# Reading the interface of a minibinder against a Rhodococcus anti-sigma factor antagonist

The starting design is a 94-residue minibinder with three strands and three helices, modelled against an anti-sigma factor antagonist from Rhodococcus. All structures and binding outcomes here are computed, not measured.

Target sequence: MKPTRTPRCVNPPTAPRLYATRETPSPDRGLRMVVEVAQTVDATVGRITGDIDVLAAPSFALALAHLTDGGSPSRIIVDMTTVDFVGTSGLSVLSEFAETARRQHITWALAGSRAVLRPLEATGLAAMIPICSTVSAAFDKVEKIAHT

Starting binder sequence: SRLKVKKIGFRLTSNGNLKEFLELEDGTEYYFDLGEASLLKSEDAREFSREMFRVFKEAKEKGLTEEELEEKVDRVMDKYPGVVEKIFKKPRRQ

The two are predicted to dock like this:
Amino acid sequence: MKPTRTPRCVNPPTAPRLYATRETPSPDRGLRMVVEVAQTVDATVGRITGDIDVLAAPSFALALAHLTDGGSPSRIIVDMTTVDFVGTSGLSVLSEFAETARRQHITWALAGSRAVLRPLEATGLAAMIPICSTVSAAFDKVEKIAHT
Amino acid sequence: SRLKVKKIGFRLTSNGNLKEFLELEDGTEYYFDLGEASLLKSEDAREFSREMFRVFKEAKEKGLTEEELEEKVDRVMDKYPGVVEKIFKKPRRQ
Repeated sequence: MKPTRTPRCVNPPTAPRLYATRETPSPDRGLRMVVEVAQTVDATVGRITGDIDVLAAPSFALALAHLTDGGSPSRIIVDMTTVDFVGTSGLSVLSEFAETARRQHITWALAGSRAVLRPLEATGLAAMIPICSTVSAAFDKVEKIAHT
Repeated sequence: SRLKVKKIGFRLTSNGNLKEFLELEDGTEYYFDLGEASLLKSEDAREFSREMFRVFKEAKEKGLTEEELEEKVDRVMDKYPGVVEKIFKKPRRQ
């Protein structure tokens, strides 16, 4: 049994439906997040790709909210190591997420590309966001923080 | 049989549409098309998306049959009829 693009149980687009496909998604420059669980450190990882411009910023905020929603993860890693652009709206989203994490006592770290870390440092937001240059360092940071 | 979910995620397509997806271990992708990203200005649309993504999280964490997944998706849609109506507003050739 395999799902198809137009299975018997998926109606024409007169109403929202869950769809199935075996096609590999085309590469897309738009915002994308994949959520993974790193069992060894009990962390949820949001792996983000695509440009974070003014049009993507609301979707970016929603993507980050997905990481904290529906339960209390022990630790969150925001992996932006492959993000090539973050505009001012994206930095504001990160600032708001940092504030939320602080209020909710969420242990987290952000692993960022140069394109992400440089604006965070330049705006002073790096003082409020636990930043790293690699995902491995981000794991180390959330593990060390959680032990204190 | 229960779906064996490898990944779940969220993406904004080049057309400006939002999709929440899950990818099975066999490469099959299930997705829900949330429609245009501009809908996220609405709090109801943001809440709808969060509830829909919780269904995908459950599918990954606990395993669901395809029927159970569809039932839970339908249940979320029933809670947000205004959002669902906006998502399925047909593209106008404007």

Target residues are always labelled as such, and all others belong to the binder. The binder's first strand pairs backbone to backbone with target Leu31, Met33 and Val35, and its third strand with target Tyr19 and Thr21. Phe10 and the first helix lie against the target helix bearing Leu62 and His66, while hydrophobic side chains gather around target Pro16 and Leu18.

Each mutant is made from and compared with the reference, meaning the best design so far.

## 1. Ser14 and Phe21

With lysine in place of Ser14 and valine in place of Phe21, the binder is predicted to be on par with the reference. Lys14, in a loop, adds hydrogen bonds to target Gly30 and Arg32. Val21 gives up the ring's faint contacts with the target strand, and Leu40 leaves target Leu62. Gains and losses may cancel, and neither substitution is kept.

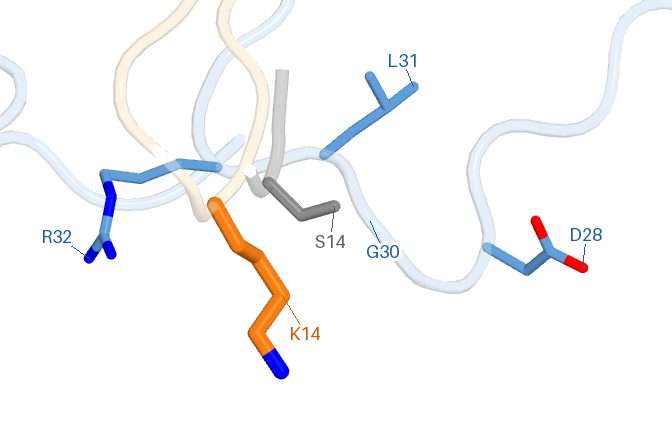
Lysine in place of Ser14 near target Asp28, Gly30, Leu31 and Arg32, with the old side chain gray, the new one orange and target residues blue. These views use one predicted model apiece and draw its polar contacts as dashes; the text follows the consensus of the predictions, so the two can differ.

## 2. Tyr31

The computed effect of phenylalanine in place of Tyr31 is to reduce binding. Either ring, on the third strand, rests on target Tyr19 and Thr21, and the backbone pairing survives, so the direct contacts do not explain the loss. Nearby, target Glu23 gains a salt bridge with Arg11 but also comes close to the like-charged Glu29. The reference stands.

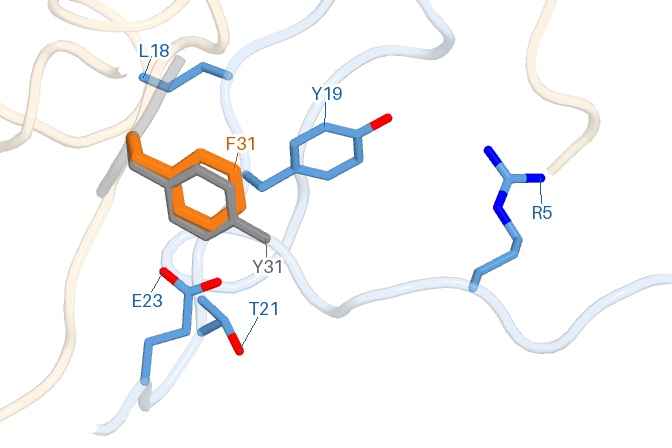
Phenylalanine in place of Tyr31, with target Tyr19, Thr21 and Glu23.

## 3. Leu12 and Thr13

Modelled with phenylalanine in place of Leu12 and alanine in place of Thr13, the mutant seems a weaker binder. Leu12 pairs with the backbone of target Leu31 and rests on target Ala56. Phe12 does neither, and Ala13 loses a slight contact with target Asp28. The ring may be too bulky for this end of the first strand, though its effect is not isolated. Both are dropped.

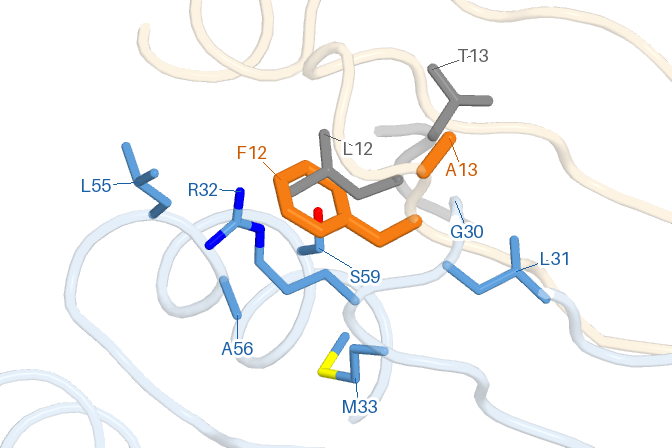
Phenylalanine in place of Leu12 and alanine in place of Thr13, with target Leu31, Leu55, Ala56 and Ser59.

## 4. Lys19 and Tyr31

With arginine in place of Lys19 and lysine in place of Tyr31, the binder is expected to hold the target more tightly than the reference does. Lys19, on the second strand, has no steady partner, whereas Arg19 hydrogen-bonds to target Tyr19. Lys31 preserves the tyrosine's pairing and packing, adding a hydrogen bond to target Thr21 and a salt bridge with target Glu23. Asp33 also engages target Tyr19.

Long side chains with polar tips plausibly suit this strand because they can both pack and bond. The pair shares the credit, and this mutant becomes the reference.

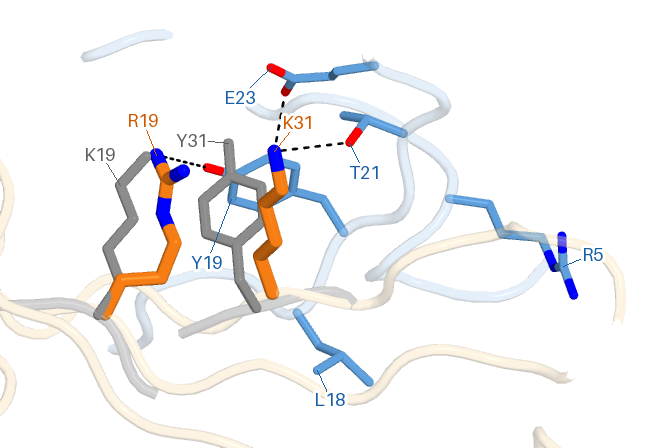
Arginine in place of Lys19 and lysine in place of Tyr31, with target Tyr19, Thr21 and Glu23.

## 5. Arg50

Phenylalanine in place of Arg50 should, by prediction, make binding tighter. From the first helix, the arginine lies against target His66 and Asp69, and the ring extends that contact to target Ala65. A flat, nonpolar face may cover this helix end better.

The surrounding packing also rearranges. Phe10 trades target Ser59 and Leu62 for target Met33 and Val35, Ile8 stops packing against that valine, and Leu18 meets target Leu62. This mutant is the new reference.

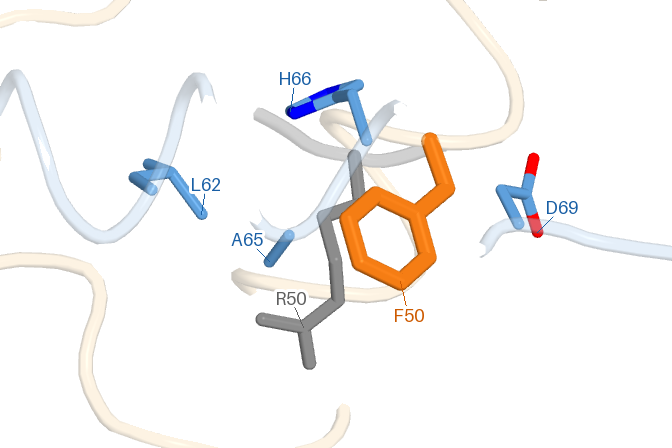
Phenylalanine in place of Arg50, with target Leu62, Ala65, His66 and Asp69.

## 6. Phe10

Glutamate in place of Phe10 is predicted to make a far poorer binder. The ring sits between the target's strand, at Met33 and Val35, and its helix, at Ala63 and His66. The mutant cannot be placed reliably on the target, probably because burying a charge in this largely nonpolar pocket is costly. Phe10 stays.

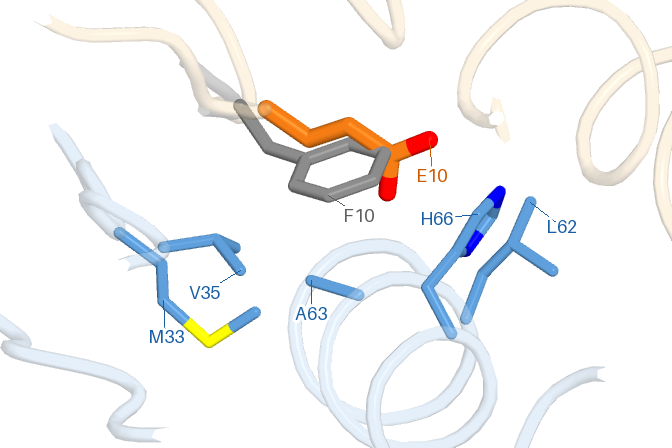
Glutamate in place of Phe10, laid onto the earlier design's pose, with target Met33, Val35, Ala63 and His66.

## 7. Glu20 and Lys89

Arginine in place of Glu20, with proline in place of Lys89, sharply reduces computed binding. Glu20 only brushes target His66, and neither Lys89 nor the new residues contact the target steadily. Yet the binder shifts, pulling Ala37 off target Pro58 and Ser59, and Val84 off target Pro16. Proline may distort the third helix, although the charge reversal could also contribute. Neither is kept.

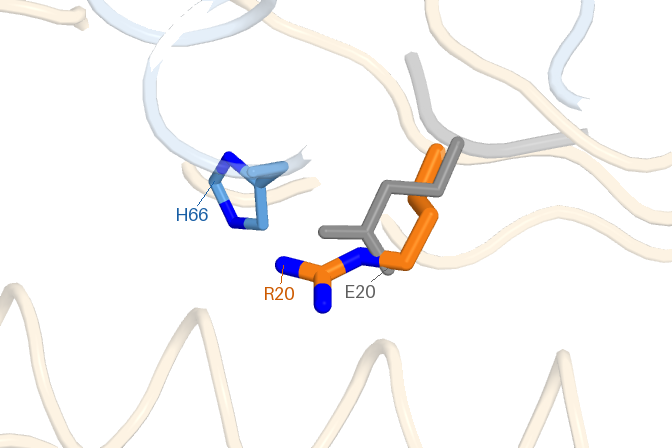
Arginine in place of Glu20, with target His66.

## 8. Lys57

Modelled with arginine in place of Lys57, the design seems no different as a binder. The lysine, on the first helix, grazes target His66 and Asp69, while the arginine hydrogen-bonds to that histidine's backbone. Such a bond may do little more than replace one with water. The reference is unchanged.

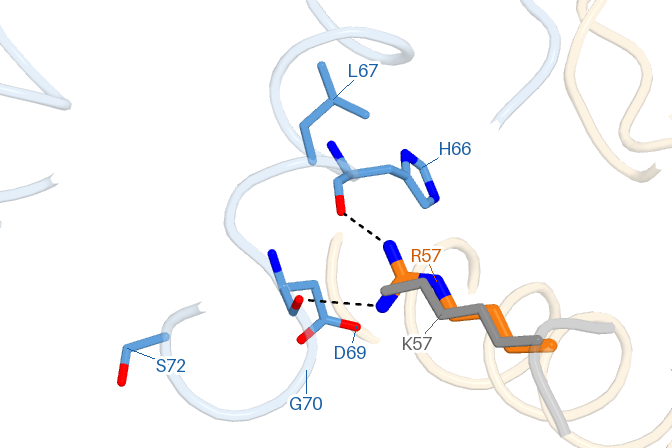
Arginine in place of Lys57, with target His66, Leu67 and Asp69.

## 9. Ser14

With valine in place of Ser14, the binder is expected to hold on about as tightly as the reference. The serine has no steady contact, and the valine only skims target Asp28. Together with the earlier lysine mutant, this suggests a tolerant loop position. Ser14 remains.

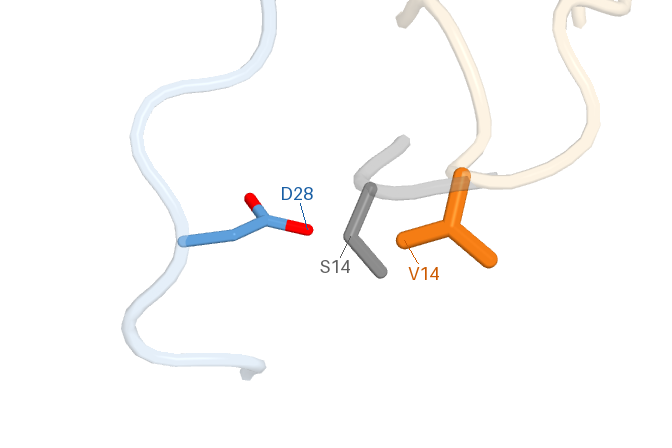
Valine in place of Ser14, with target Asp28.

## 10. Asp33

The mutant with phenylalanine in place of Asp33 is predicted to bind far less tightly. Asp33, on the third strand, both touches and hydrogen-bonds to target Tyr19. Phe33 loses that hold and scarcely reaches target Arg17, while Phe32, Met77 and Val84 all leave target Pro16. A small hydrogen-bond acceptor appears to fit where a large ring unsettles its neighbours. Asp33 is retained.

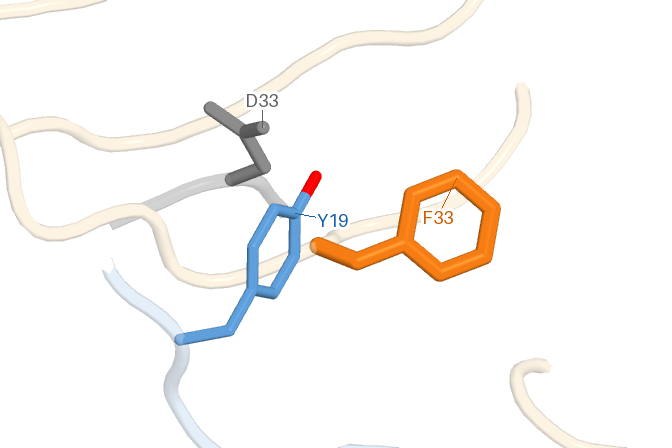
Phenylalanine in place of Asp33, with target Tyr19.

## 11. Arg19 and Leu69

Alanine in place of Arg19 and asparagine in place of Leu69 give what is expected to be a much poorer binder. Ala19 loses the hydrogen bond to target Tyr19, and the polar Asn69, on the second helix, loses the packing against target Leu18. The binder shifts, and Leu12 unpairs from target Leu31. Either substitution could be responsible, and both are discarded.

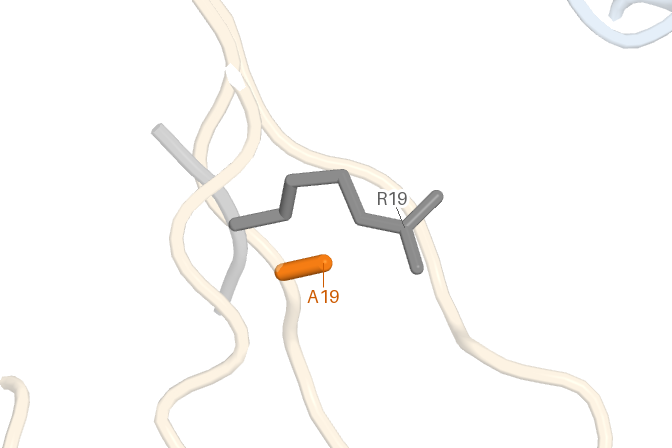
Alanine in place of Arg19, with the old binder laid onto the new pose and no target residue near enough to draw.

## 12. Phe10 and Leu18

The predicted effect of tyrosine in place of Phe10 and phenylalanine in place of Leu18 is a large drop in binding. Tyr10 still meets target Val35 and His66 but no longer pairs with target Met33. Phe18 lies on target Ser59 instead of target Leu62, and the binder moves, separating Asp33 from target Tyr19. Enlarging both side chains may crowd the target helix. The reference stands.

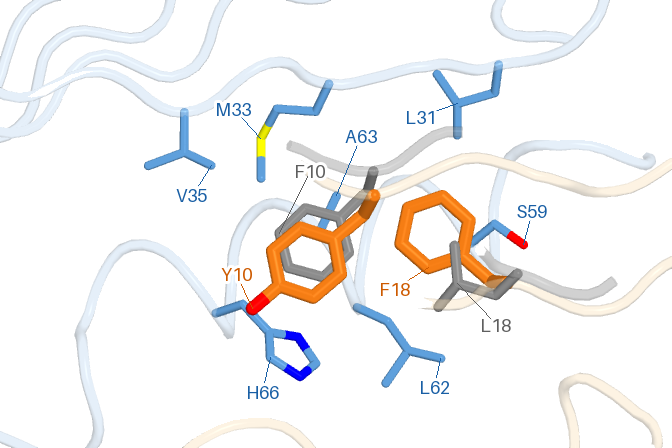
Tyrosine in place of Phe10 and phenylalanine in place of Leu18, with target Met33, Val35, Ser59, Leu62 and His66.

## 13. Arg11 and Phe21

Modelled with histidine in place of both Arg11 and Phe21, the mutant seems a far weaker binder. His11 removes a like-charge approach to target Arg32 and contacts target Leu31 and Val34. However, target Arg32 loses its packing against Phe21 and its salt bridge with Glu23. Those losses may outweigh the relief from repulsion. Neither histidine is kept.

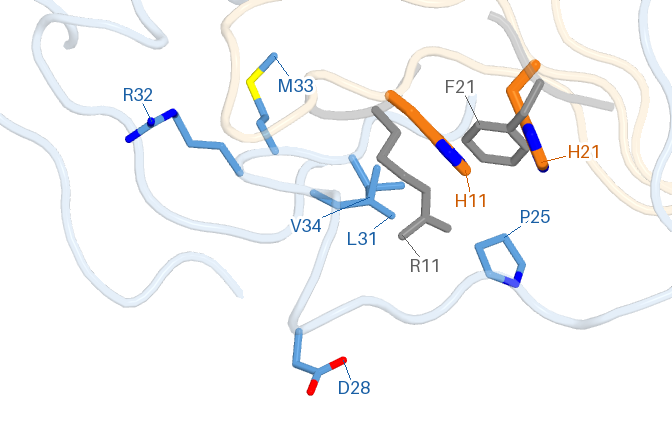
Histidine in place of Arg11 and of Phe21, with target Leu31, Arg32 and Val34.

## 14. Arg46

With leucine in place of Arg46, the computed hold on the target is about as tight as before. The arginine reaches from the first helix to target Leu62, which the shorter leucine hardly touches. Phe88 meanwhile gains contact with target Thr14 and Ala15. The lost packing may be minor or offset, and Arg46 stays.

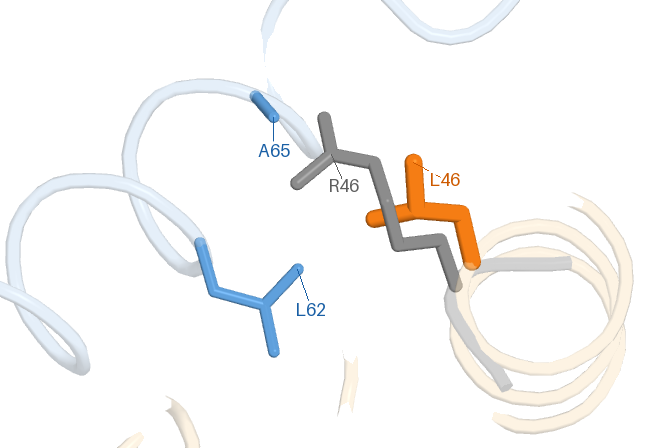
Leucine in place of Arg46, with target Leu62 and Ala65.

## 15. Ala37 and Val84

With lysine in place of Ala37 and phenylalanine in place of Val84, the mutant is expected to bind much less tightly. Ala37, in a loop, fits against target Pro58 and Ser59, and Lys37 loses that contact. Phe84 still meets target Pro16 from the third helix, but the binder sits differently. Extra bulk at either site could displace it. Both are rejected.

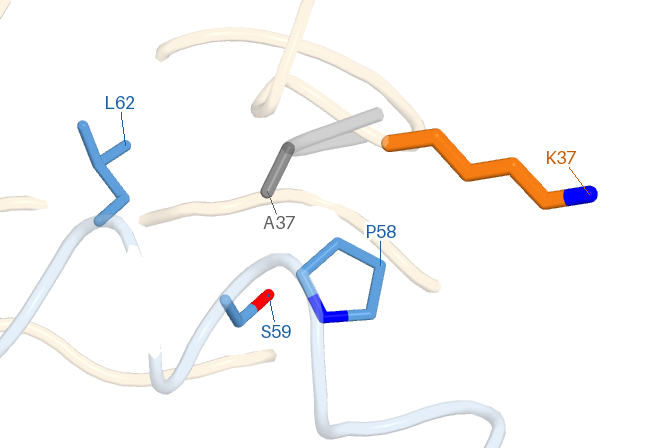
Lysine in place of Ala37, with target Pro58, Ser59 and Leu62.

## 16. Leu69

Valine in place of Leu69 is predicted to give a far poorer binder. The leucine rests against target Leu18, and with valine no dependable binding arrangement emerges. Valine is shorter and less suited to a helix, so lost reach or a less stable fold may be the cause. Either would also fit the earlier asparagine mutant. Leu69 remains.

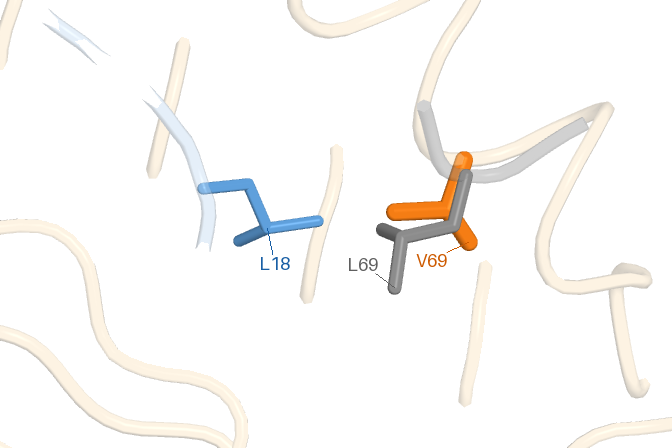
Valine in place of Leu69, laid onto the earlier design's pose, with target Leu18.

## 17. Gly9 and Glu20

Glutamine in place of Gly9, with leucine in place of Glu20, greatly reduces modelled binding. Gln9 packs against target Val34, which the glycine only brushes, while Leu20 loses a faint contact with target His66. Elsewhere, Leu12 leaves target Ala56 and Arg19 releases target Tyr19. Both mutants lacking Glu20 fare badly, but each carries another substitution, so its role is uncertain. The reference is unchanged.

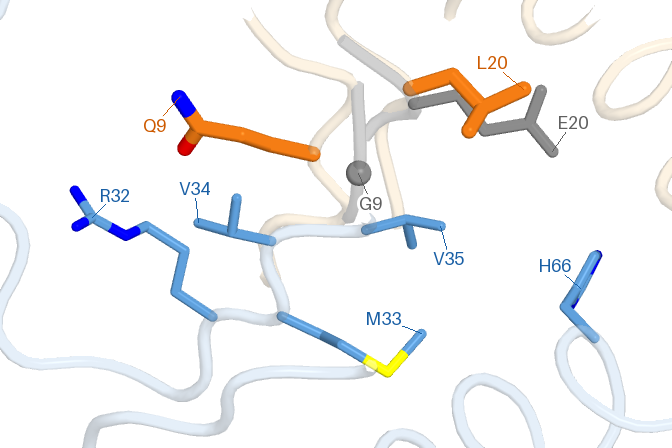
Glutamine in place of Gly9 and leucine in place of Glu20, with target Met33, Val34, Val35 and His66.

## 18. Asp26

Modelled with glutamate in place of Asp26, the mutant seems to bind as well as the reference. Both acids form a salt bridge from this loop to target Arg22, and Glu26 adds a hydrogen bond involving the backbone. Charge may matter more than length here. Asp26 stays.

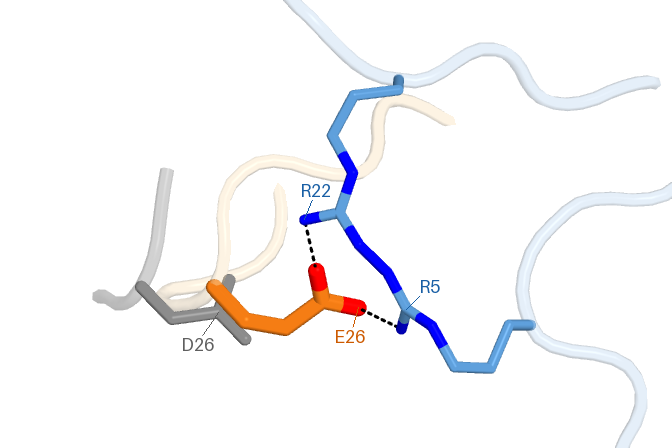
Glutamate in place of Asp26, with target Arg5 and Arg22.

## The resulting design

The best design is mutant 5, carrying arginine in place of Lys19, lysine in place of Tyr31 and phenylalanine in place of Arg50. It is predicted to bind far better than the start, and its interface is modelled with confidence.

Final binder sequence: SRLKVKKIGFRLTSNGNLREFLELEDGTEYKFDLGEASLLKSEDAREFSFEMFRVFKEAKEKGLTEEELEEKVDRVMDKYPGVVEKIFKKPRRQ

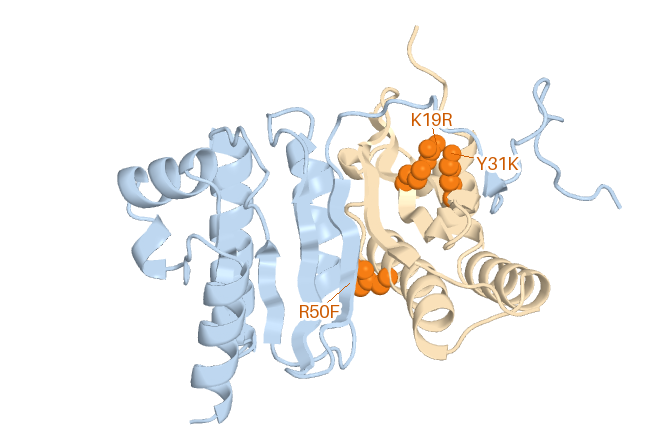
The whole final complex, with the target pale blue, the binder pale orange and the side chains that differ from the start as orange spheres.

## What this target wants from a binder

The predictions favor a binder that pairs with the target's backbone along both its first and third strands, supported by closely fitted nonpolar side chains. These are Phe10 between the target's strand and helix, Phe50 over target Ala65 and His66, and Leu69 against target Leu18. Several much weaker mutants lose packing around target Pro16, which suggests preserving Phe32, Met77 and Val84 too.

Around target Tyr19 and Thr21, they favor hydrogen-bonding side chains: the short Asp33 and, as a pair, the long Arg19 and Lys31. Positions 14, 26, 46 and 57 tolerate the substitutions tried, with no predicted gain.

They argue against an acid at position 10, a shorter side chain at 69 and phenylalanine at 31 or 33. Paired substitutions give more tentative warnings against extra bulk facing the target helix, proline in the third helix and loss of the contacts around target Arg32.